A nanobody against a GreA/GreB C-terminal domain protein

We start with a nanobody of 124 residues, modelled against a bacterial protein that contains a transcription elongation factor GreA/GreB C-terminal domain. Every structure and binding effect here is computed, and nothing has been measured.

The target: MSPESKEKYLKELDLEIIRSEESLASSEEARNRSDSPMTSRYDTMREIYAQESNVKRDLLDAAKAFKIFIKDTTPNSEISEGAEFDAELWDADEKIKGAIFAPFSIKLPGVQVITSKSPLGEAVKGLSAGRVFTYRVGEKTMAGIINDVK

The starting nanobody: QVQLVESGGGLVQAGDSLRLACAASGIILRIVFMGWFRQAPGKEREYIARIDKSGRSTYYADSVKGRYTISRDNAKNTAYLQMNSLKPEDTANYYCAAVRPEDPSDPKNLIAYWGQGTQVTVSS

The two are predicted to dock like this:
């Protein structure tokens, strides 16, 4: 991806990691307070806090892994791993702005990933700005265009 | 070297009809489909209709479905967009595209040729 986009995502990821570490610490503190010697094994509050901690750990791990991925990116003129791109999905009446092409799916705030394994990912791989692509959804052939790659 | 020229735009009243034409010149072989787009000032372009080479497979955006009809005349190398029941929100620059492989040896490497557009203005 472009140096400008890389700097932006790295700054946002650093902030997200800090927020996630604070949120996880708070969740683990709440879980520890619910852990009483006289508490029943069926204590719903202990189970809720354990699930919350696991979700928050997964988000933190995802943000850290994504930061490593972003650090290793280089500028791209074609859609490859680490490229940021804009596209129009014509038959879906959808516009994609600032999607990241990656071999994995990730759920982070402010980050849109198009995986290389999806029908759309396979259709756009290797394309440069101005290229038209097609992909299939069931028996329907869909079309779109790449507007920019960086 | 495909050149596309749109015509048939103009100023009309809400509820009126217009028929746009997109005349293609040059080499039009291997065209996979032709489509119509529109763009209002300050807005992103909208994909509104498509017709394949056979003339039988069509697409319409929900915003125009039931009001617009795309057709083509292969003898004249022309695609048409019949626009009925026009609304003020249909006001835009309307332009066509023709999509084909850049090189016949690589049929997945598709490019679009664009027209310059014709203005449609619908007053209330």
């Amino acid at each position: 991806m472009s140096p400008e986009s890389k700097e932006k995502y790295l700054k946002e990821l650093d902030l997200e990691i800090i927020r996630s570490e604070e949120s996880l610490a708070s969740s683990e503190e709440a879980r520890n307070r619910s852990d009483s010697p006289m508490t029943s094994r069926y204590d719903t509050m202990r189970e809720i806090y354990a699930q919350e901690s696991n979700v928050k750990r997964d988000l933190l791990d995802a943000a850290k892994a994504f930061k490593i991925f972003i650090k290793d990116t280089t500028p791209n003129s074609e859609i490859s791993e680490g490229a940021e791109f804009d596209a129009e999905l014509w038959d879906a009446d959808e516009k994609i702005k600032g999607a990241i092409f990656a071999p994995f799916s990730i759920k982070l705030p402010g980050v849109q990933v198009i995986t290389s394994k999806s029908p759309l990912g396979e259709a756009v791989k290797g394309l440069s700005a101005g290229r038209v692509f097609t992909y299939r959804v069931g028996e329907k052939t869909m079309a779109g265009i790449i507007n920019d790659v960086k | 070297q495909v050149q596309l020229v749109e015509s048939g735009g103009g100023l009309v009243q809400a509820g009126d009809s217009l028929r746009l034409a997109c005349a293609a010149s040059g080499i039009i072989l291997r065209i996979v489909f032709m489509g119509w787009f529109r763009q209002a000032p300050g807005k992103e372009r909208e994909y509104i209709a498509r017709i394949d080479k056979s003339g039988r497979s069509t697409y319409y955006a929900d915003s125009v479905k039931g009001r617009y009809t795309i057709s083509r005349d292969n003898a004249k190398n022309t695609a048409y967009l019949q626009m009925n029941s026009l609304k003020p929100e249909d006001t835009a620059n309307y332009y066509c595209a023709a999509v084909r492989p850049e090189d016949p040896s690589d049929p997945k490497n598709l490019i679009a040729y664009w027209g310059q557009g014709t203005q449609v203005t619908v007053s209330s």

Numbering runs sequentially along each chain, not by an antibody scheme. The nanobody surrounds the target's W90 with F33 of CDR1 and framework residues F37, Y47 and W114. Its R50 and Y59, in CDR2, meet the target's D91, while framework E44 and R45 form salt bridges with the target's K97 and E88. CDR3 lies along a target strand, with V99 and L110 against V132 and E102 paired with R131.

Substitutions are always in the nanobody, and the residues they touch belong to the target. Each mutant is made from, and compared with, the best design so far, which we call the template.

1. We begin with R50→V and L110→F. R50 forms a salt bridge with D91, and L110 rests against V132, the two backbones sharing a hydrogen bond. Predicted affinity falls sharply, and no reliable binding pose emerges. The lost charge or the bulkier ring could be responsible.

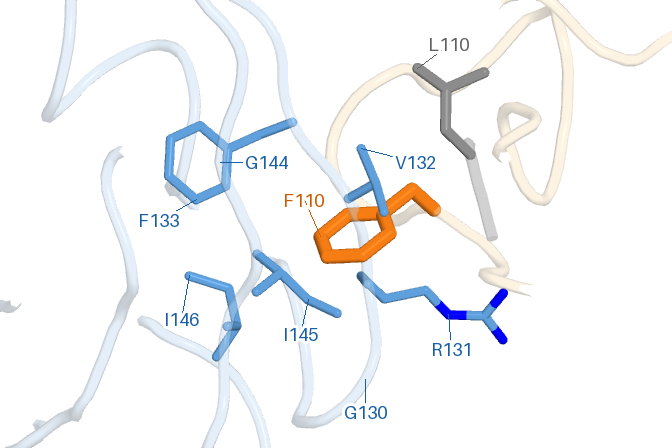
L110→F, overlaid on the template's pose near R131, V132 and F133, with the old side chain gray, the new one orange and target residues blue. Each close-up shows one of several predicted models, with close polar atoms joined by dashes; a bond that most other predictions lack is treated as absent in the text.

2. Next come F33→L and L110→W. F33 lies against W90 and A143, and L110 against V132. The predicted effect is strongly negative, leaving the placement uncertain. Leucine may cover W90 less well than a flat ring, or tryptophan may not fit beside the strand.

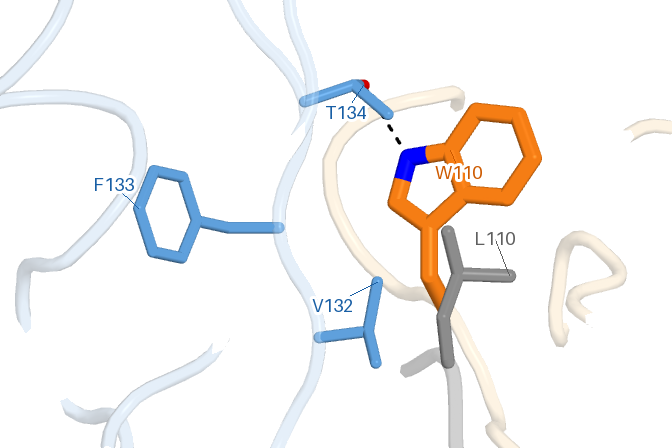
L110→W beside V132, F133 and T134.

3. Now F33→L, at the W90 contact, is paired with I111→V in CDR3, where isoleucine only grazes R131 and V132. The pair is predicted to be very harmful, with no dependable pose. Valine removes just a methyl group from a marginal contact, so suspicion leans toward the missing ring.

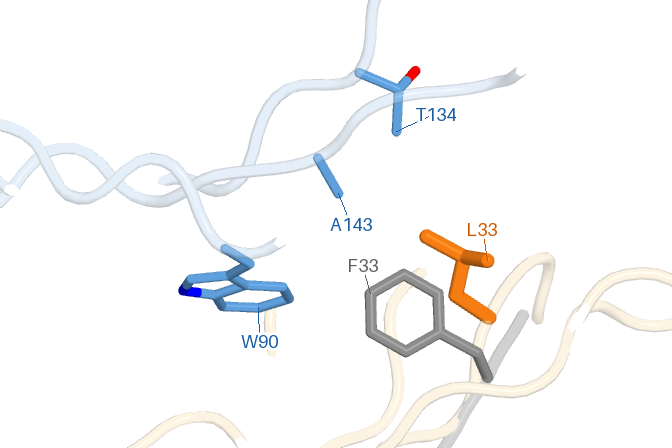
F33→L with W90, T134 and A143.

4. L110→G and I111→V trim neighbouring side chains that face V132, the first closely and the second loosely. Predicted affinity falls steeply, and the nanobody finds no convincing position. Glycine can still make a backbone hydrogen bond, but it offers no hydrophobic side chain and may loosen the loop.

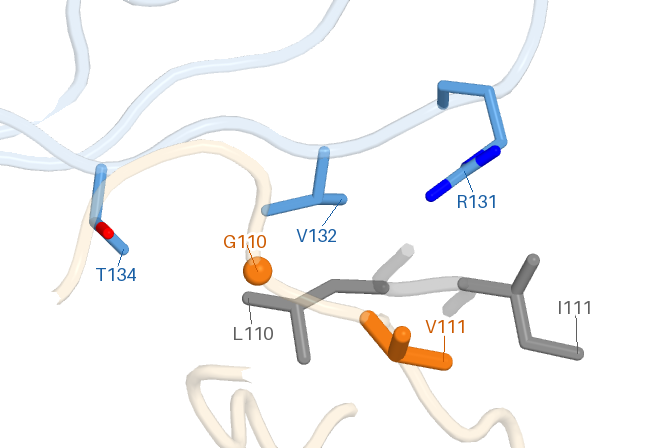
L110→G and I111→V near R131, V132 and T134.

5. In CDR2 we try R50→N and Y59→K. Both old residues contact D91, and Y59 also hydrogen-bonds to the backbone of W90. Together they are predicted to be harmless, though no improvement, so the template stays. N50 brushes M142, K59 lies against D91 and M142, and the backbone of T58 bonds to K140. In CDR3, E102 loses its salt bridge, and L110 gives up its backbone bond while gaining contact with F133 and T134. New contacts apparently offset old ones.

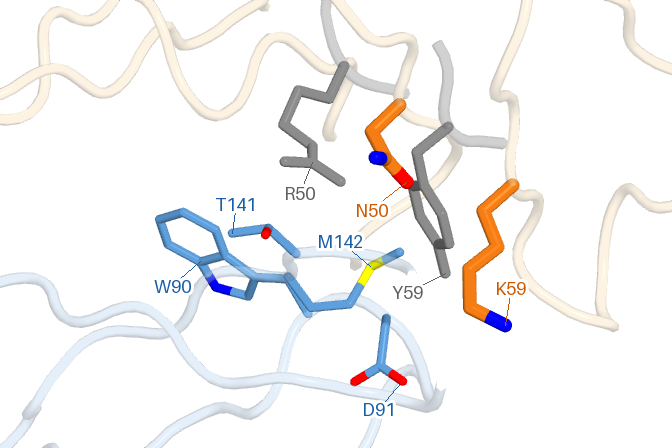
Y59→K and R50→N with W90, D91, T141 and M142.

6. L110→G and I111→G remove both the leucine on V132 and the isoleucine skimming R131 and V132. The predicted effect is severely negative, and the complex cannot be modelled with confidence. Consecutive glycines plausibly leave this stretch too bare and flexible to hold the strand.

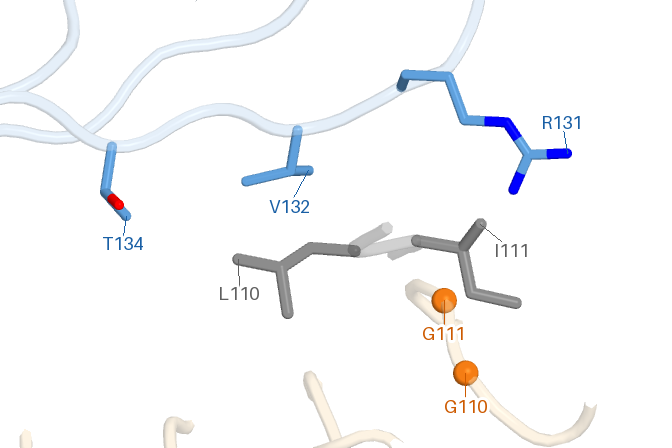
L110→G and I111→G, overlaid on the template's pose near R131, V132 and T134.

7. This mutant combines R100→L, at a CDR3 position without lasting target contact, and I111→V, at the edge of R131 and V132. Predicted affinity is essentially unchanged, and we keep the template. L100 stays off the target, V111 settles against R131, and Y59 loses its hydrogen bond. Since valine is tolerated here, F33→L and L110→G become the likelier culprits in mutants 3 and 4.

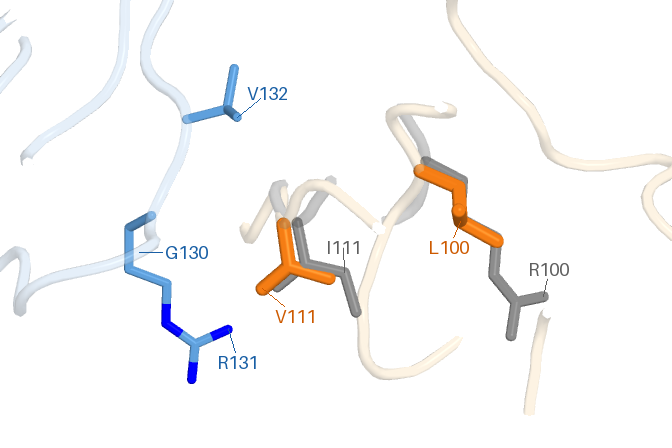
I111→V and R100→L, with G130, R131 and V132.

8. We stay in CDR3 for V99→I and N109→S. V99 sits against V132, and N109 lightly touches R131. Predicted affinity rises, and this becomes the template. I99 and S109 have the same partners as before, so the contacts do not explain the gain. Isoleucine may fill the space more snugly, or serine may suit the loop better.

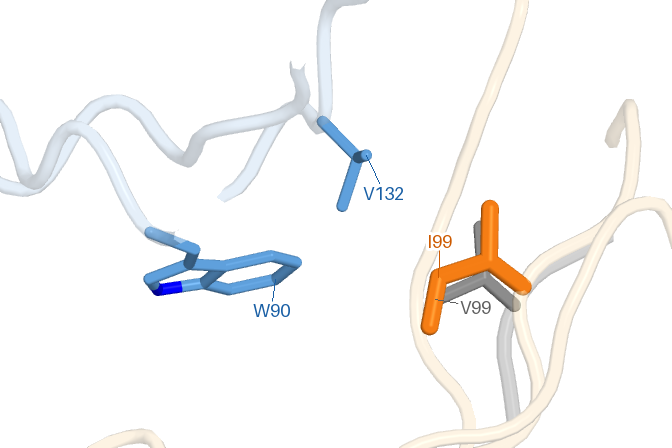
V99→I with W90 and V132.

9. Here we make R50→A and L110→F. In this template R50 pairs with D91 and bonds to the backbone of T141, while L110 still holds V132. The predicted effect is heavily negative, with no trustworthy pose. Mutant 5 managed without R50, which points toward the phenylalanine, although its K59 may have compensated.

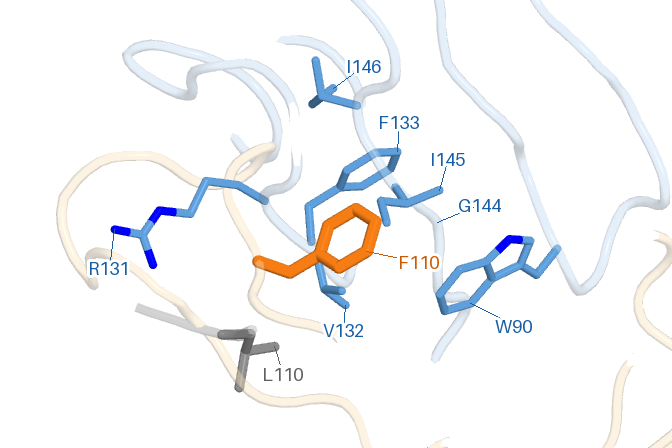
L110→F, overlaid on the template's pose near R131, V132, F133 and I145.

10. F33→R replaces the ring against W90 and A143, and S105→D changes a CDR3 residue with no persistent target contact. Down goes predicted affinity, by a wide margin, and the pose is unresolved. Burying a charge in a hydrophobic patch is probably costly, though the aspartate could also disturb the loop.

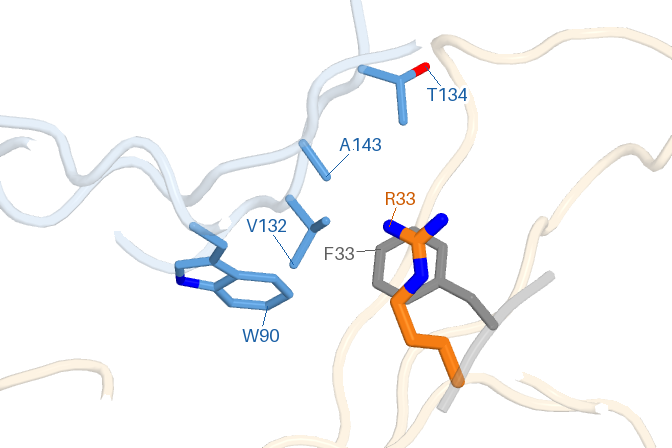
F33→R among W90, V132, T134 and A143.

11. Y59→R and L110→D put charges where tyrosine meets W90 and D91 and leucine meets V132. This is predicted to be very harmful, and no clear binding mode remains. Position 59 has already accepted lysine, so a carboxylate against hydrophobic V132 seems the greater problem.

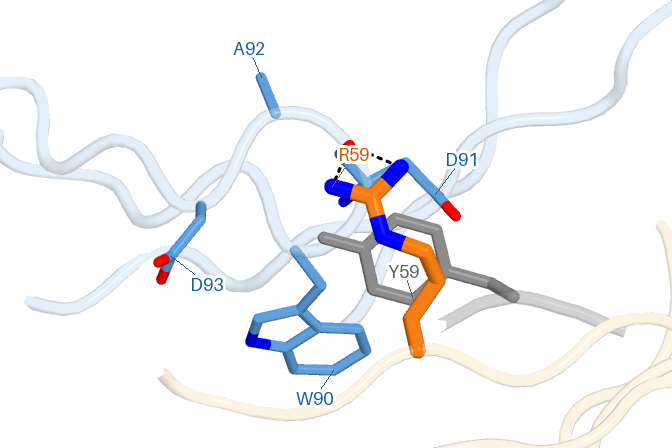
Y59→R with W90, D91, A92 and D93.

12. Y59→V removes the ring that touches D91 and bonds to the W90 backbone, and E102→D shortens the partner of R131. The predicted effect is positive, and both substitutions enter the template. V59 only just reaches D91, while D102 keeps the salt bridge. The tyrosine's hydrogen bond appears dispensable. A shorter acid might hold R131 with less freedom to move, but we cannot separate the two effects.

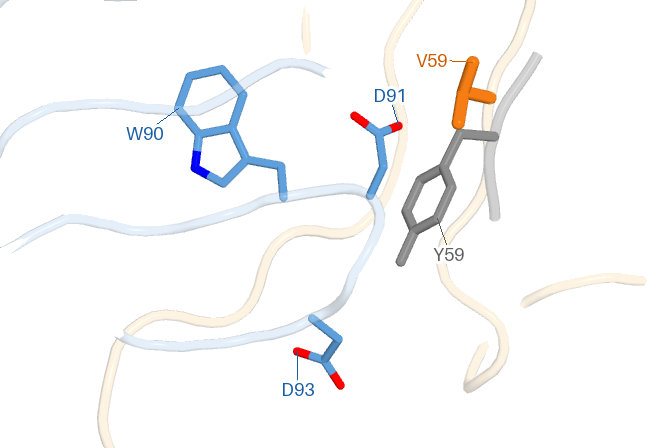
Y59→V with W90, D91 and D93.

13. Next are S109→Q and I111→W. The S109 backbone now bonds to R131, and I111 skims G130, R131 and V132. Predicted affinity falls a long way, without a credible pose. Tryptophan's double ring may be too large here, or glutamine may distort the loop.

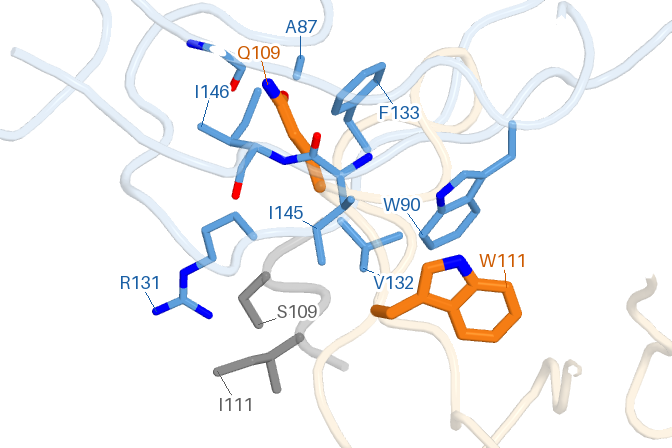
I111→W and S109→Q, overlaid on the template's pose near W90, R131, V132 and F133.

14. P101→L alters a CDR3 residue with no stable target contact, and I111→Y replaces that same lightly engaged isoleucine. The pair is predicted to be helpful and is carried forward. L101 stays clear of the target, but Y111 lies against G130 and R131, and A112 gains a backbone-to-backbone hydrogen bond with G130. A single ring may seat the loop better along the strand, although removing the proline could also contribute.

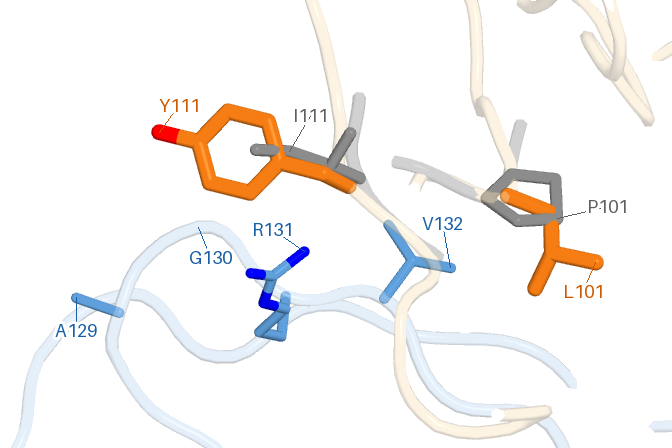
I111→Y and P101→L, with A129, G130, R131 and V132.

15. We turn to D102→W and K108→W in CDR3. D102 pairs with R131, while K108 bonds to the backbones of E122 and K125 and lies along L127. The predicted effect is strongly negative. W102 makes no lasting contact, and although the W108 backbone bonds to R131, the backbone bonds from S109 and A112 disappear. Large rings seem poor replacements for these charged anchors.

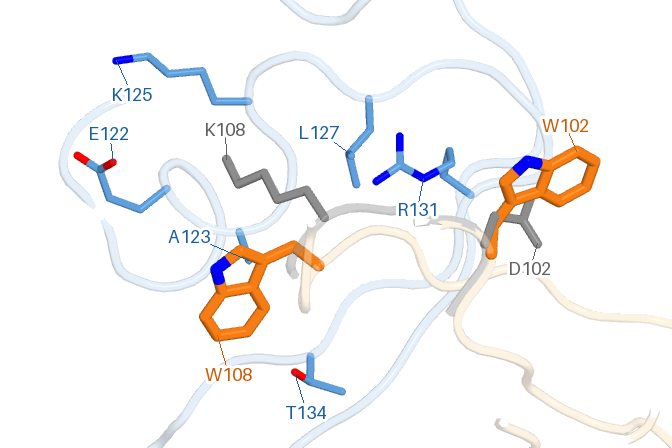
K108→W and D102→W with E122, K125, L127 and R131.

16. I99→L changes the branching against V132, and Y111→T takes the ring off G130 and R131. Predicted affinity falls substantially. L99 touches both W90 and V132, while T111 merely grazes V132. Contacts appear from F33 to T134, V59 to D91 and the K108 backbone to R131, but D102 and S109 lose their bonds to R131, and K108 leaves L127. The loop probably shifts, and either substitution could be the cause.

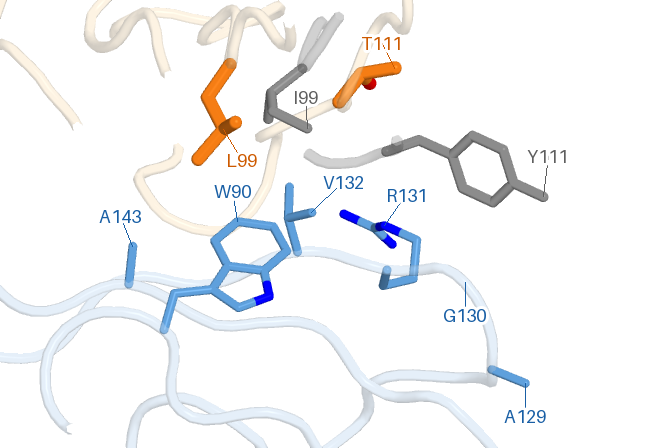
I99→L and Y111→T with W90, G130, R131 and V132.

17. I99→V restores the original residue against V132, and A112→K lengthens the residue whose backbone pairs with G130. The combination is predicted to be highly harmful, leaving the pose in doubt. Valine supported a pose in the starting design, so the lysine is more suspect, perhaps crowding the paired backbones.

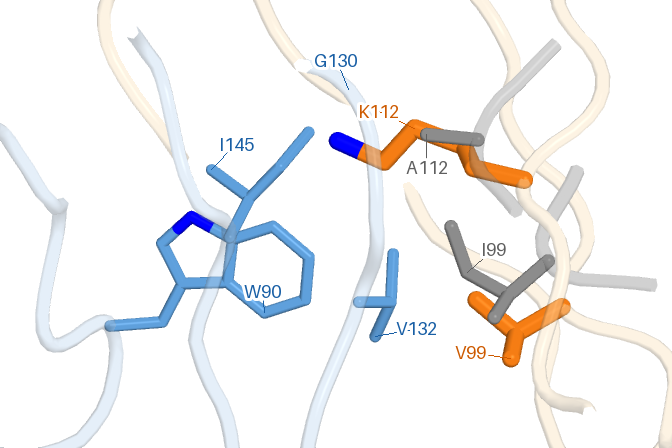
A112→K and I99→V with W90, G130, V132 and I145.

18. F33→Y adds a hydroxyl to the ring on W90, and L110→V shortens the residue on V132. The predicted effect is sharply negative, with no secure placement. The hydroxyl may be buried without a partner, or valine may fit the strand poorly.

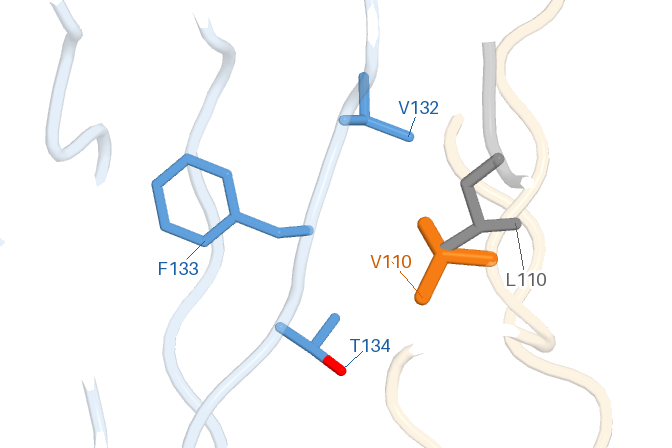
L110→V beside V132, F133 and T134.

The best design overall is mutant 14, which carries Y59→V, V99→I, P101→L, E102→D, N109→S and I111→Y. Its predicted affinity is far above that of the start, and its interface is modelled with confidence.

Its sequence: QVQLVESGGGLVQAGDSLRLACAASGIILRIVFMGWFRQAPGKEREYIARIDKSGRSTVYADSVKGRYTISRDNAKNTAYLQMNSLKPEDTANYYCAAIRLDDPSDPKSLYAYWGQGTQVTVSS

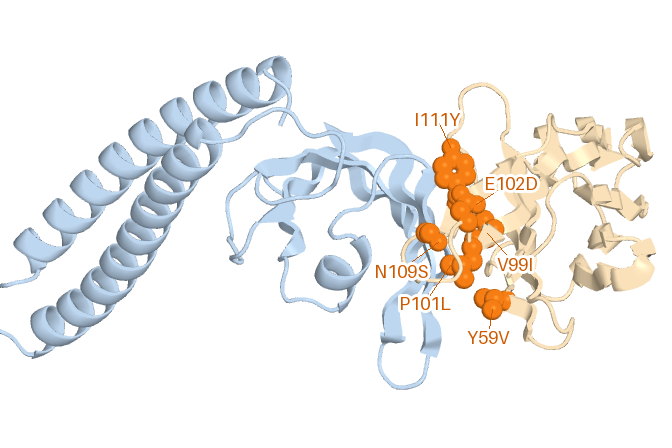
The whole final complex, with the target pale blue, the nanobody pale orange and side chains that differ from the start as orange spheres.

So what does this target want? The predictions favor aromatic cover for its W90, supplied by the nanobody's F33, F37 and Y47. Around that patch they retain complementary charges: nanobody E44, R45 and R50 opposite target K97, E88 and D91. Position 59 can be small.

They also favor a CDR3 fitted along the target's G130 to V132, with backbone hydrogen bonds from S109, L110 and A112. The preferred side chains are isoleucine at 99 and leucine at 110 against V132, tyrosine at 111 over G130 and R131, aspartate at 102 for R131, and lysine at 108 reaching the E122 and K125 backbones.

Above all, the predictions argue against replacing the nanobody's F33 or L110, since every mutant that does so fares far worse. They also discourage tryptophan at 102, 108 or 111, and lysine at 112. Because all substitutions come in pairs, these preferences for single positions remain inferences.